A glutamate on a helix of the MTH538 TIR-like domain from Flavobacteriales sits at the heart of this site, where both chains of an antibody Fv meet it. All structures and effects described here are model predictions, with no experimental test behind them.

Target sequence: MKYFVCYTIRDKEITFSLLQHYANFLKISGDVYIDLINNNSLDKQKRVFQELDQCDVLIIIETKNVYNSKWVELEINRALELKKEIVKISVKSILEKISNSNTFC

Starting Fv: VH: EVQLQQSGAELVRPGASVKLSCTTSGFSINNLFIHWVKQRPEQGLEWIGRLYPKEGDTKYDPKFQGKATITVDTSSNTAYLHLSSLTSEDTAVYYCDGLFGRPYGGYWGPGTSVTVSS VL: DIVMTQSPSSLTVTTGEKVTMTCKSSQSLLYKELDINLLTWYQQKPGQSPKLLIYWASKRASGVPDRFTGSGSGTDFTLSISGVQAEDLAVYYCQNRKGTVYTFGAGTKLELK

Here is the predicted structure of the unmutated complex.
């Protein structure tokens, strides 16, 4: 299972730490791409398209401004054209998953 | 700037075939969904089909099955529309459209005029 | 295939007036997972290629003046132009982006007095 994570840093609750913890949680069940963490390419847009095209699931972290981000819109439109599975998750749900994983380990 | 360039006007006889080209500059065609759209004189737009070059995946409007074939040469950044068995109904302007060549949506080529005349 | 029906076929107005045109689809264009409508509007000025105007039924493309407003959901969509300008002389097309065939409406021609 390969995950592509969409988010906007315009929303202050999206932090590098949140994204790192969520990536670690997702890595239990598959490969994960988060552009802020994983993209060290010289051509960052090309890398985003490559990872998006290869993903099985596009995950949108739903925050106030995520659907107003032009980069997220591009990622969503491309995923729709490719018929990718698209799922939404809130920051609260991410924090619950991270907390529950630590509790039951 | 990403630009789509299309081949020049074609004057062809009924029953012939024609191959129209659409070339991207400044951006790899492999990252675009290439759509072709037909517009007959003083008429509306008709979606012909699309190609996803990376996987060679094509979809066509059933009305154009057997009439139109969309191909790509990624080494030259060029997509092609092949039209066969031409009739007067094929007289139109044909547009290529790279819908995700910009972050916000499509980018249309200038169109190629095809005239089918006896 | 999803049939797209636009009305009226043409409008004649003066500059500064408000224009409203409609687009109806034979099937819902709502992508339920994201609550977005996969409906696109294009503007085609005389002698020019179509240009993207509105996507997701209500989002303006880059550089589109705010006098253009897309609205509607499901099967019923509206494009409005508040305070029509001379440069808005064009044919306006809607397109479905949800079906297997991305069908266009027949267009609404905007003419200015």
């Amino acid at each position: 299972m390969k995950y592509f994570v969409c988010y906007t840093i315009r929303d202050k609750e999206i932090t590098f730490s949140l994204l790192q913890h969520y990536a670690n949680f997702l890595k239990i069940s598959g490969d994960v791409y988060i552009d802020l963490i994983n993209n060290n390419s010289l051509d960052k847009q090309k890398r985003v398209f490559q990872e998006l095209d290869q993903c099985d699931v596009l995950i949108i972290i739903e925050t106030k401004n995520v659907y107003n981000s032009k980069w997220v819109e591009l990622e969503i439109n491309r995923a729709l054209e490719l018929k990718k599975e698209i799922v939404k998750i809130s920051v609260k749900s991410i924090l619950e998953k991270i907390s529950n994983s630590n509790t039951f380990c | 700037e990403v630009q789509l360039q299309q081949s020049g006007a074609e004057l062809v006889r009924p029953g012939a075939s024609v191959k129209l080209s659409c070339t991207t500059s400044g951006f790899s065609i492999n990252n675009l969904f290439i759509h072709w759209v037909k517009q007959r004189p003083e008429q509306g737009l008709e979606w012909i089909g699309r190609l996803y070059p990376k996987e060679g995946d094509t979809k066509y409007d059933p009305k154009f099955q057997g009439k139109a074939t969309i191909t790509v040469d990624t080494s030259s950044n060029t997509a092609y529309l092949h039209l066969s068995s031409l009739t007067s109904e094929d007289t139109a302007v044909y547009y290529c459209d790279g819908l995700f060549g910009r972050p916000y949506g499509g980018y249309w080529g200038p169109g190629t005029s095809v005239t089918v005349s006896s | 295939d999803i049939v797209m029906t636009q009305s009226p076929s043409s409008l004649t107005v003066t500059t500064g007036e408000k224009v409203t045109m409609t687009c109806k689809s034979s099937q819902s264009l709502l992508y339920k997972e994201l609550d977005i409508n996969l409906l696109t509007w294009y503007q085609q000025k005389p002698g020019q290629s179509p240009k993207l105007l509105i996507y997701w039924a209500s989002k303006r493309a880059s550089g589109v003046p705010d006098r253009f407003t897309g609205s509607g959901s499901g099967t019923d969509f509206t494009l409005s132009i508040s305070g029509v300008q001379a440069e808005d002389l064009a044919v306006y097309y809607c397109q479905n982006r949800k079906g297997t065939v991305y069908t266009f409406g027949a267009g609404t021609k905007l003419e200015l007095k």

HC and LC mark the binder's heavy and light chains, each numbered sequentially rather than by an antibody scheme. Residues without a prefix belong to the target.

The glutamate, Glu81, initially hydrogen-bonds to HC His35 and LC Tyr102, forms a salt bridge with LC Arg97 and lies against HC Phe33. The heavy chain extends toward Phe49 and Asp53, while the light chain covers Glu73 and a nonpolar patch around Ile76 and Ile86. Each mutant is built on the current lead and compared with it, beginning with this Fv.

HC F33E with LC Y31Q is predicted to weaken binding. In the current lead, these CDR1 rings cover Arg78, Glu81 and Leu82 on the HC side and Leu80 and Ile86 on the LC side. The mutant cannot be placed reliably, but lost nonpolar contact and a new acid near Glu81 are plausible costs.

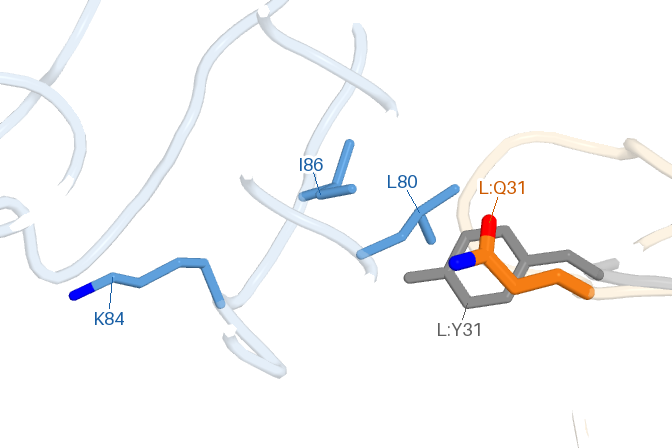
LC Y31Q overlaid on the earlier pose near Leu80, Lys84 and Ile86, with the old side chain gray, the new one orange and target residues blue. Here and below, any dashes link polar atoms that lie close in one sampled model; the text counts only contacts that most of the models share.

With HC R50D and LC L34V, computed binding goes down. HC Arg50 in CDR2 only grazes Glu81, whereas LC Leu34 in CDR1 nestles among Ile60, Ile76, Ile86 and Lys88. The new pose is uncertain; aspartate may repel Glu81, and valine may fall short of the patch.

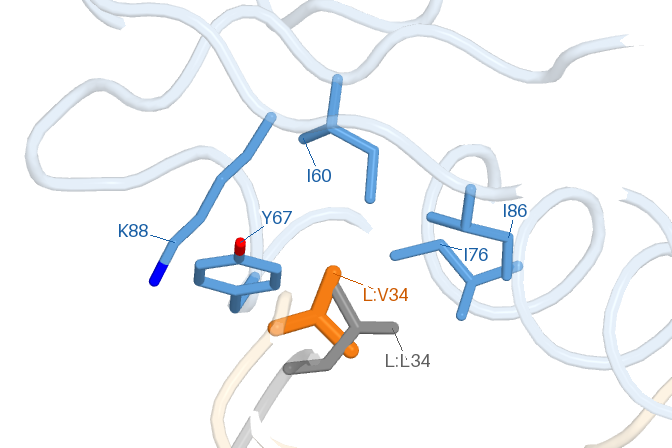
LC L34V with Ile60, Tyr67, Ile76, Ile86 and Lys88.

For HC K54Q with LC K59I, predicted affinity is lower. Both CDR2 lysines form salt bridges, HC Lys54 with Asp53 and LC Lys59 with Glu73, and the LC lysine also hydrogen-bonds to Asn68 and the Tyr67 backbone. No dependable pose emerges, but neutral replacements cannot preserve the charge pairing.

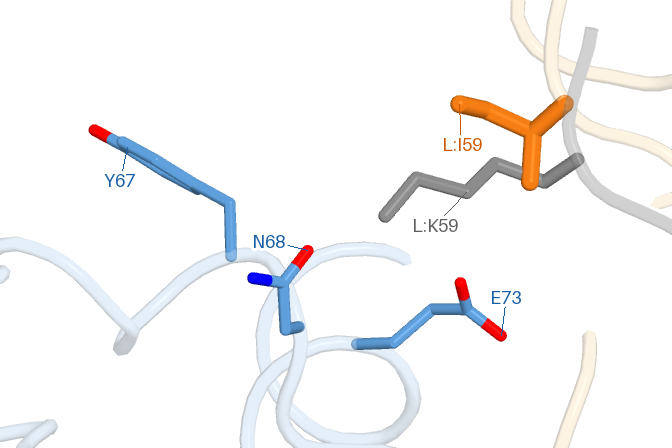
LC K59I with Tyr67, Asn68 and Glu73.

HC F27M with LC Y31L is predicted to diminish binding sharply. The edits remove CDR1 rings lying against Phe49 and against Leu80 and Ile86, respectively. Both replacements are hydrophobic, so ring shape may matter, though the mutant's placement is unresolved.

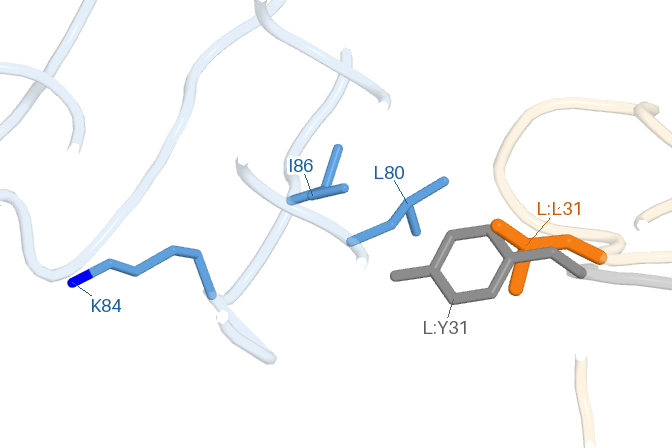
LC Y31L with Leu80, Lys84 and Ile86.

HC E55L/R102L is predicted to boost binding greatly. HC Glu55 in CDR2 has no stable partner, and HC Arg102 in CDR3 just brushes Leu74. Now HC Leu55 meets Leu82, while HC Leu102 rests on Asn77 and hydrogen-bonds to it through its own backbone. HC Phe100 also shifts from Asn77 to Phe49, which HC Phe27 leaves. Exchanging underused charges for nonpolar contact probably helps, and the pair is carried forward as the current lead.

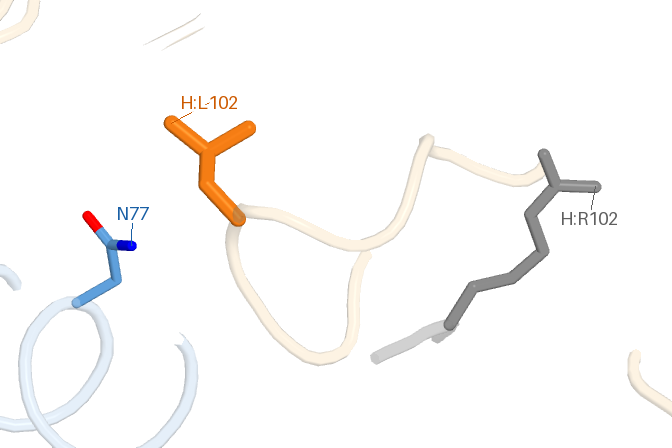
HC R102L beside Asn77, with the old binder overlaid on the new pose.

The predicted effect of HC G101W/P103R, both in CDR3, is negative. The tryptophan reaches Asn77, where glycine only skimmed Leu74, but the arginine gives up proline's contacts with Lys70, Glu73 and Leu74 and finds no lasting substitute. That loss may outweigh the gain.

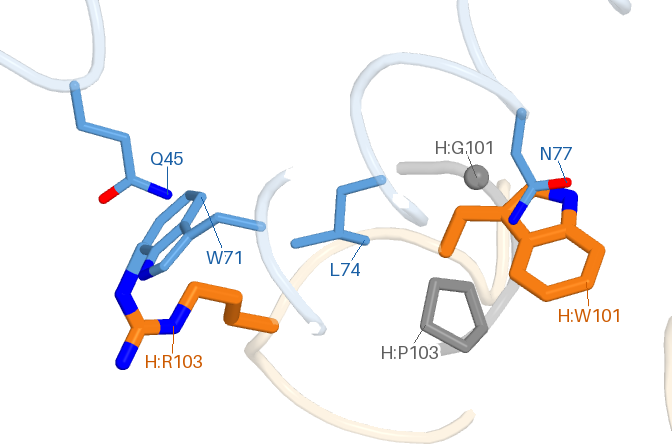
HC G101W/P103R with Gln45, Trp71, Leu74 and Asn77, the old binder overlaid on the new pose.

With HC F33Y/Y52L, computed binding goes down steeply. HC Tyr33 keeps Glu81 and Leu82 but loses Arg78. In CDR2, leucine cannot reproduce the hydrogen bonds from HC Tyr52 to Asp53 and Arg78, and hardly reaches either. Both edits thus loosen the hold on Arg78, a likely part of the cost.

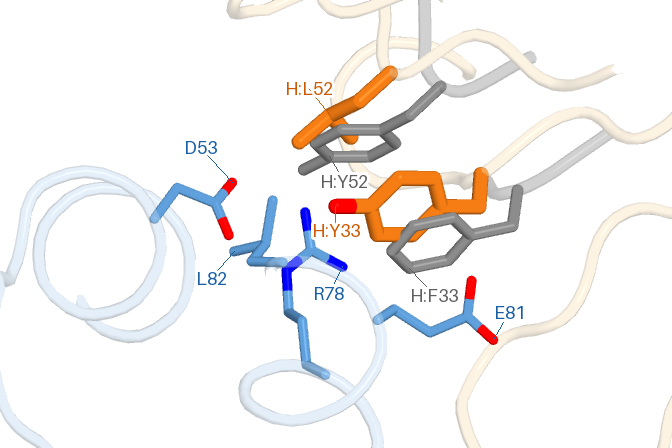
HC F33Y/Y52L with Asp53, Arg78, Glu81 and Leu82.

HC P103F with LC W56K leaves predicted affinity about the same. HC Phe103 trades proline's packing for a backbone hydrogen bond to Asn77. In LC CDR2, tryptophan's contacts with Glu73, Ile76 and Asn77 give way to a lysine salt bridge with Glu73. The exchanges seem to balance, and neither edit is kept.

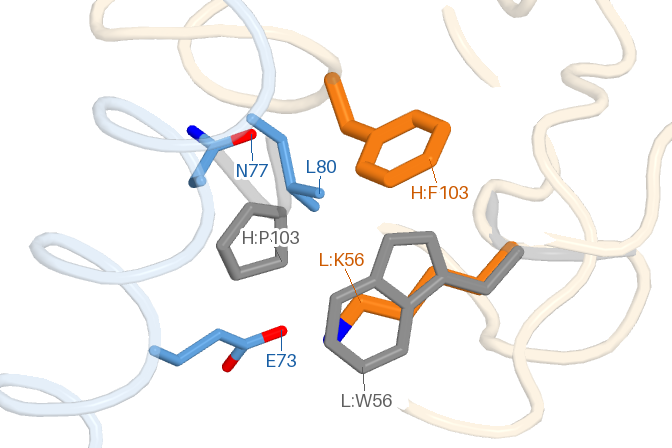
HC P103F and LC W56K with Glu73, Asn77 and Leu80, the old binder overlaid on the new pose.

HC F33S/Y104W is predicted to weaken binding markedly. The small serine leaves Arg78 and Leu82 and scarcely reaches Glu81, which also loses its salt bridge with HC Arg50. In CDR3, tryptophan retains tyrosine's contact with Leu74 but not Lys70, so either edit could contribute.

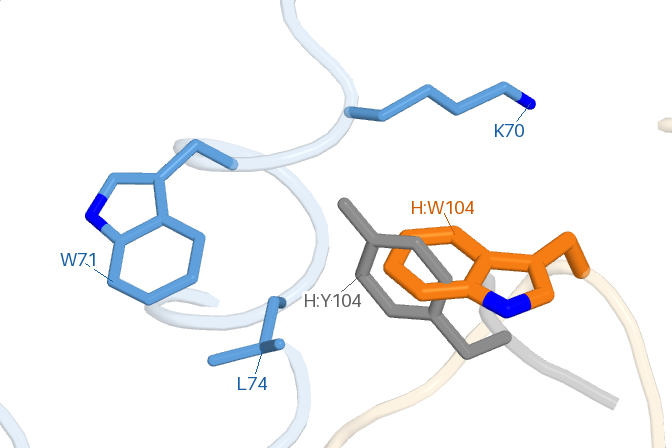
HC Y104W with Lys70, Trp71 and Leu74.

For HC F33Y with LC E33N, predicted affinity is much lower. The tyrosine gains a hydrogen bond to the Glu81 backbone but again loses Arg78, and HC Leu55 leaves Leu82. The LC CDR1 edit swaps a backbone hydrogen bond to Lys88 for a bond to the Ile86 backbone. New hydrogen bonds apparently need not repay disturbed packing.

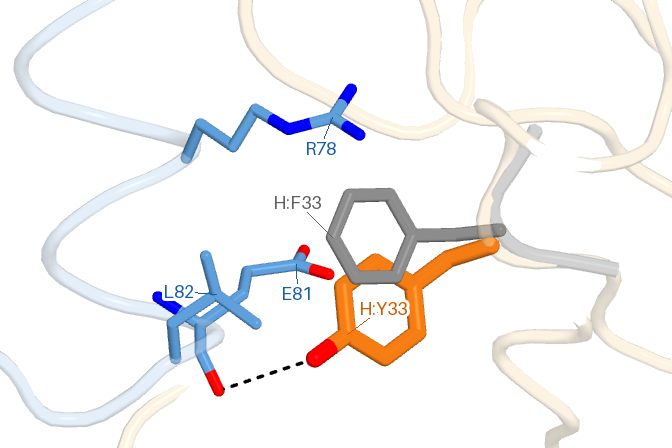
HC F33Y with Arg78, Glu81 and Leu82.

HC F27T/F33K has a strongly negative predicted effect. HC Phe27 by now only brushes Gln45, so suspicion falls on replacing the central ring with a positive charge near Arg78. Without a trustworthy pose, that remains a guess.

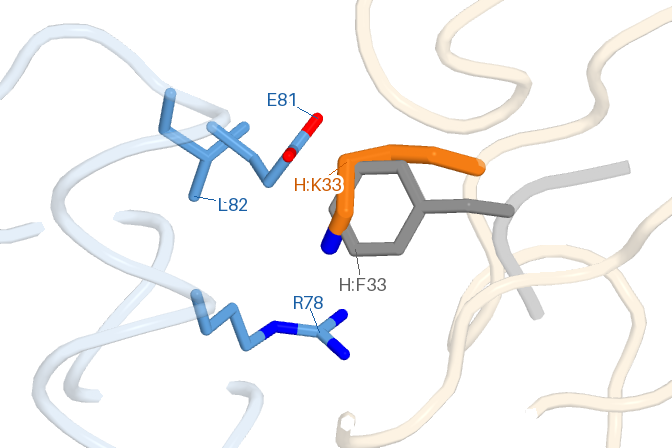
HC F33K with Arg78, Glu81 and Leu82.

HC F33Q with LC Y102M is predicted to diminish binding severely. Glutamine keeps only a glancing contact with Glu81, while methionine in LC CDR3 loses tyrosine's hydrogen bond and packing there. The HC Arg50 salt bridge also disappears, suggesting that Glu81 is left poorly supported.

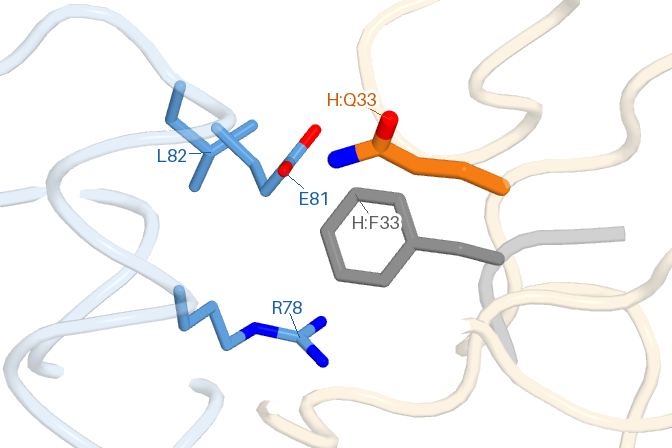
HC F33Q with Arg78, Glu81 and Leu82.

With HC F27L and LC L34D, computed binding goes far down. HC Phe27 is peripheral, but LC Leu34 lies against Ile60, Ile86 and Lys88. The mutant's geometry is uncertain, although stripping water from a carboxylate to seat it among isoleucines should be costly.

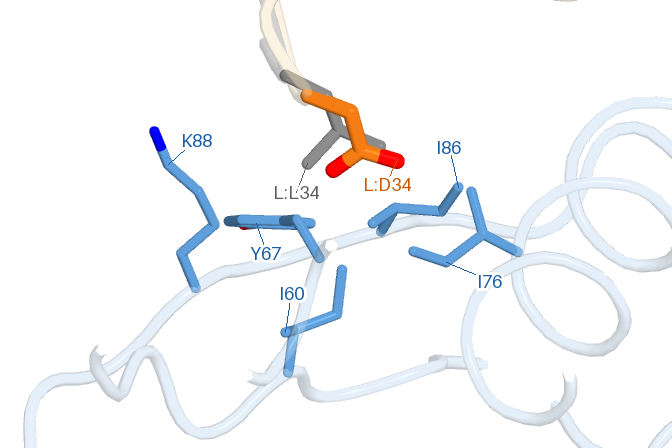
LC L34D overlaid on the earlier pose near Ile60, Tyr67, Ile76, Ile86 and Lys88.

HC F33M/L102S is predicted to weaken binding. Methionine still covers Glu81 and Leu82 but misses Arg78, and serine abandons leucine's contacts with Asn77 for a faint touch on Leu74. A flexible nonpolar chain may only partly replace the ring.

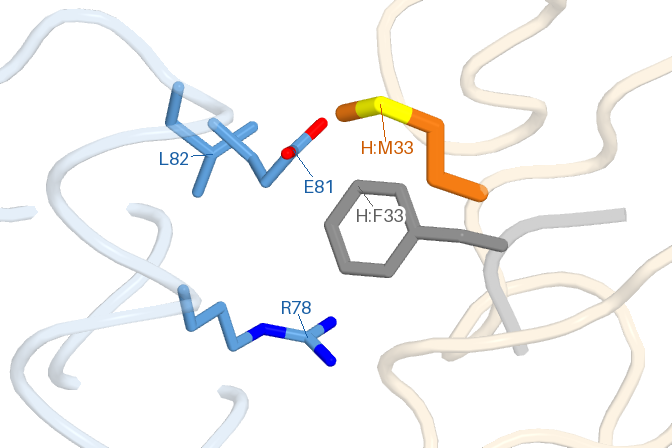
HC F33M with Arg78, Glu81 and Leu82.

With HC R50K/F100I, computed binding is essentially unchanged. Lysine preserves the salt bridge to Glu81, while isoleucine meets Leu74 instead of Phe49 and keeps the backbone hydrogen bond to Arg78. Conserving charge and nonpolar character seems sufficient here, and the current lead stays.

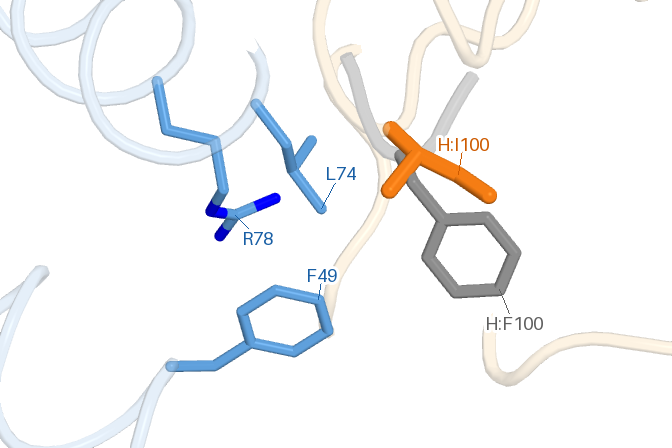
HC F100I with Phe49, Leu74 and Arg78.

HC N31E/K54R is predicted to strengthen binding. In CDR1, glutamate keeps asparagine's contacts with Phe49 and Arg78 and also leans on Lys46. Arginine maintains the Asp53 salt bridge while lying along Gln50 and Asp53. The longer side chains seem to extend the interface without sacrificing existing bonds, and both join the current lead.

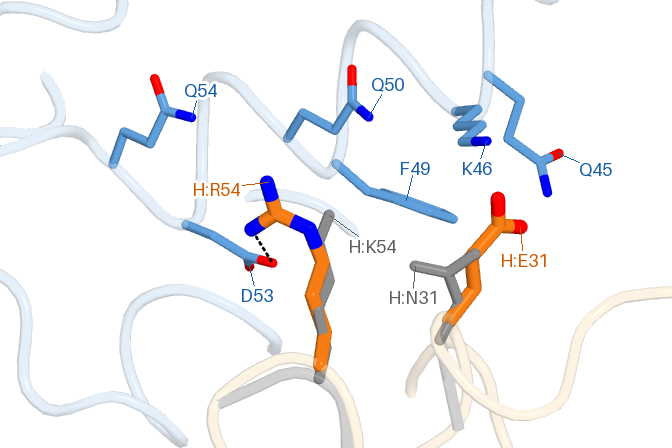
HC N31E/K54R with Lys46, Phe49, Gln50, Asp53 and their neighbors.

For HC S28T with LC E33L, predicted affinity is higher. Neither serine nor threonine at this HC CDR1 position steadily engages the target. LC Leu33 keeps the backbone hydrogen bond to Lys88 and adds packing against Ile86 and Lys88, as LC Leu34 moves from Ile86 toward Tyr67 and Ile76. Fuller nonpolar coverage is a plausible cause, though the edits are not separated, and both are kept.

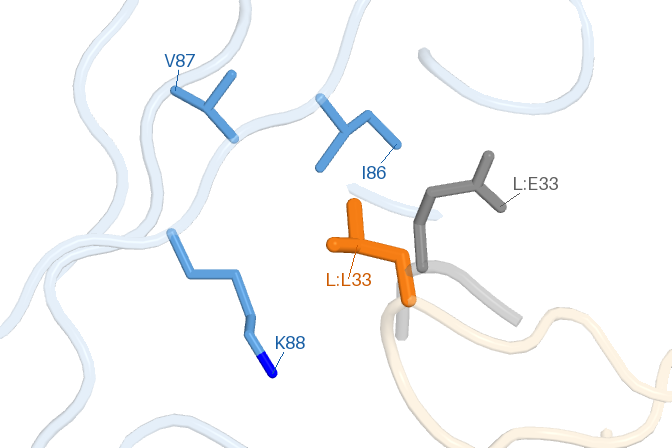
LC E33L with Ile86, Val87 and Lys88.

The best design overall carries HC S28T/N31E/K54R/E55L/R102L and LC E33L. Its interface is modelled with confidence, and its predicted binding is far stronger than that of the starting Fv.

Final Fv: VH: EVQLQQSGAELVRPGASVKLSCTTSGFTINELFIHWVKQRPEQGLEWIGRLYPRLGDTKYDPKFQGKATITVDTSSNTAYLHLSSLTSEDTAVYYCDGLFGLPYGGYWGPGTSVTVSS VL: DIVMTQSPSSLTVTTGEKVTMTCKSSQSLLYKLLDINLLTWYQQKPGQSPKLLIYWASKRASGVPDRFTGSGSGTDFTLSISGVQAEDLAVYYCQNRKGTVYTFGAGTKLELK

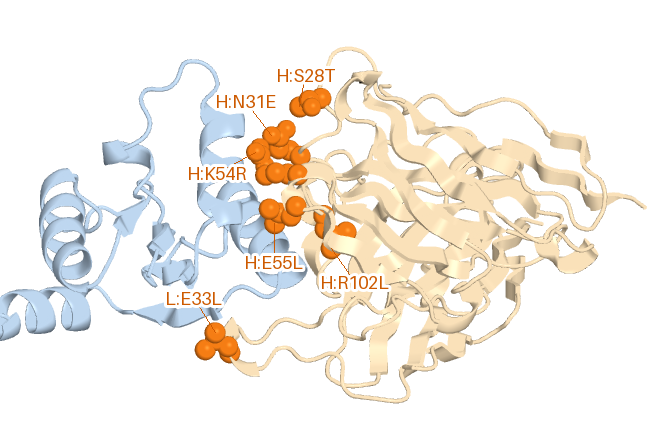
The whole final complex, with the target pale blue, the binder pale orange and side chains that differ from the start as orange spheres.

Because every mutant pairs edits, preferences at single positions are inferences. At the center, the predictions favor HC Phe33 across Arg78, Glu81 and Leu82, supported by a positive charge at HC position 50 and the hydrogen-bonding rings of HC Tyr52 and LC Tyr102. They favor basic partners for the flanking acids, HC Arg54 for Asp53 and LC Lys59 for Glu73, along with HC Glu31 beside Phe49. Around these, they favor leucines at HC positions 55 and 102 against Leu82 and Asn77, leucines at LC positions 33 and 34 over the isoleucine patch, and an aromatic ring at LC position 31 on Leu80. They disfavor replacing HC Phe33, even with tyrosine, shortening or charging LC Leu34, and removing the partners of the target's acidic residues.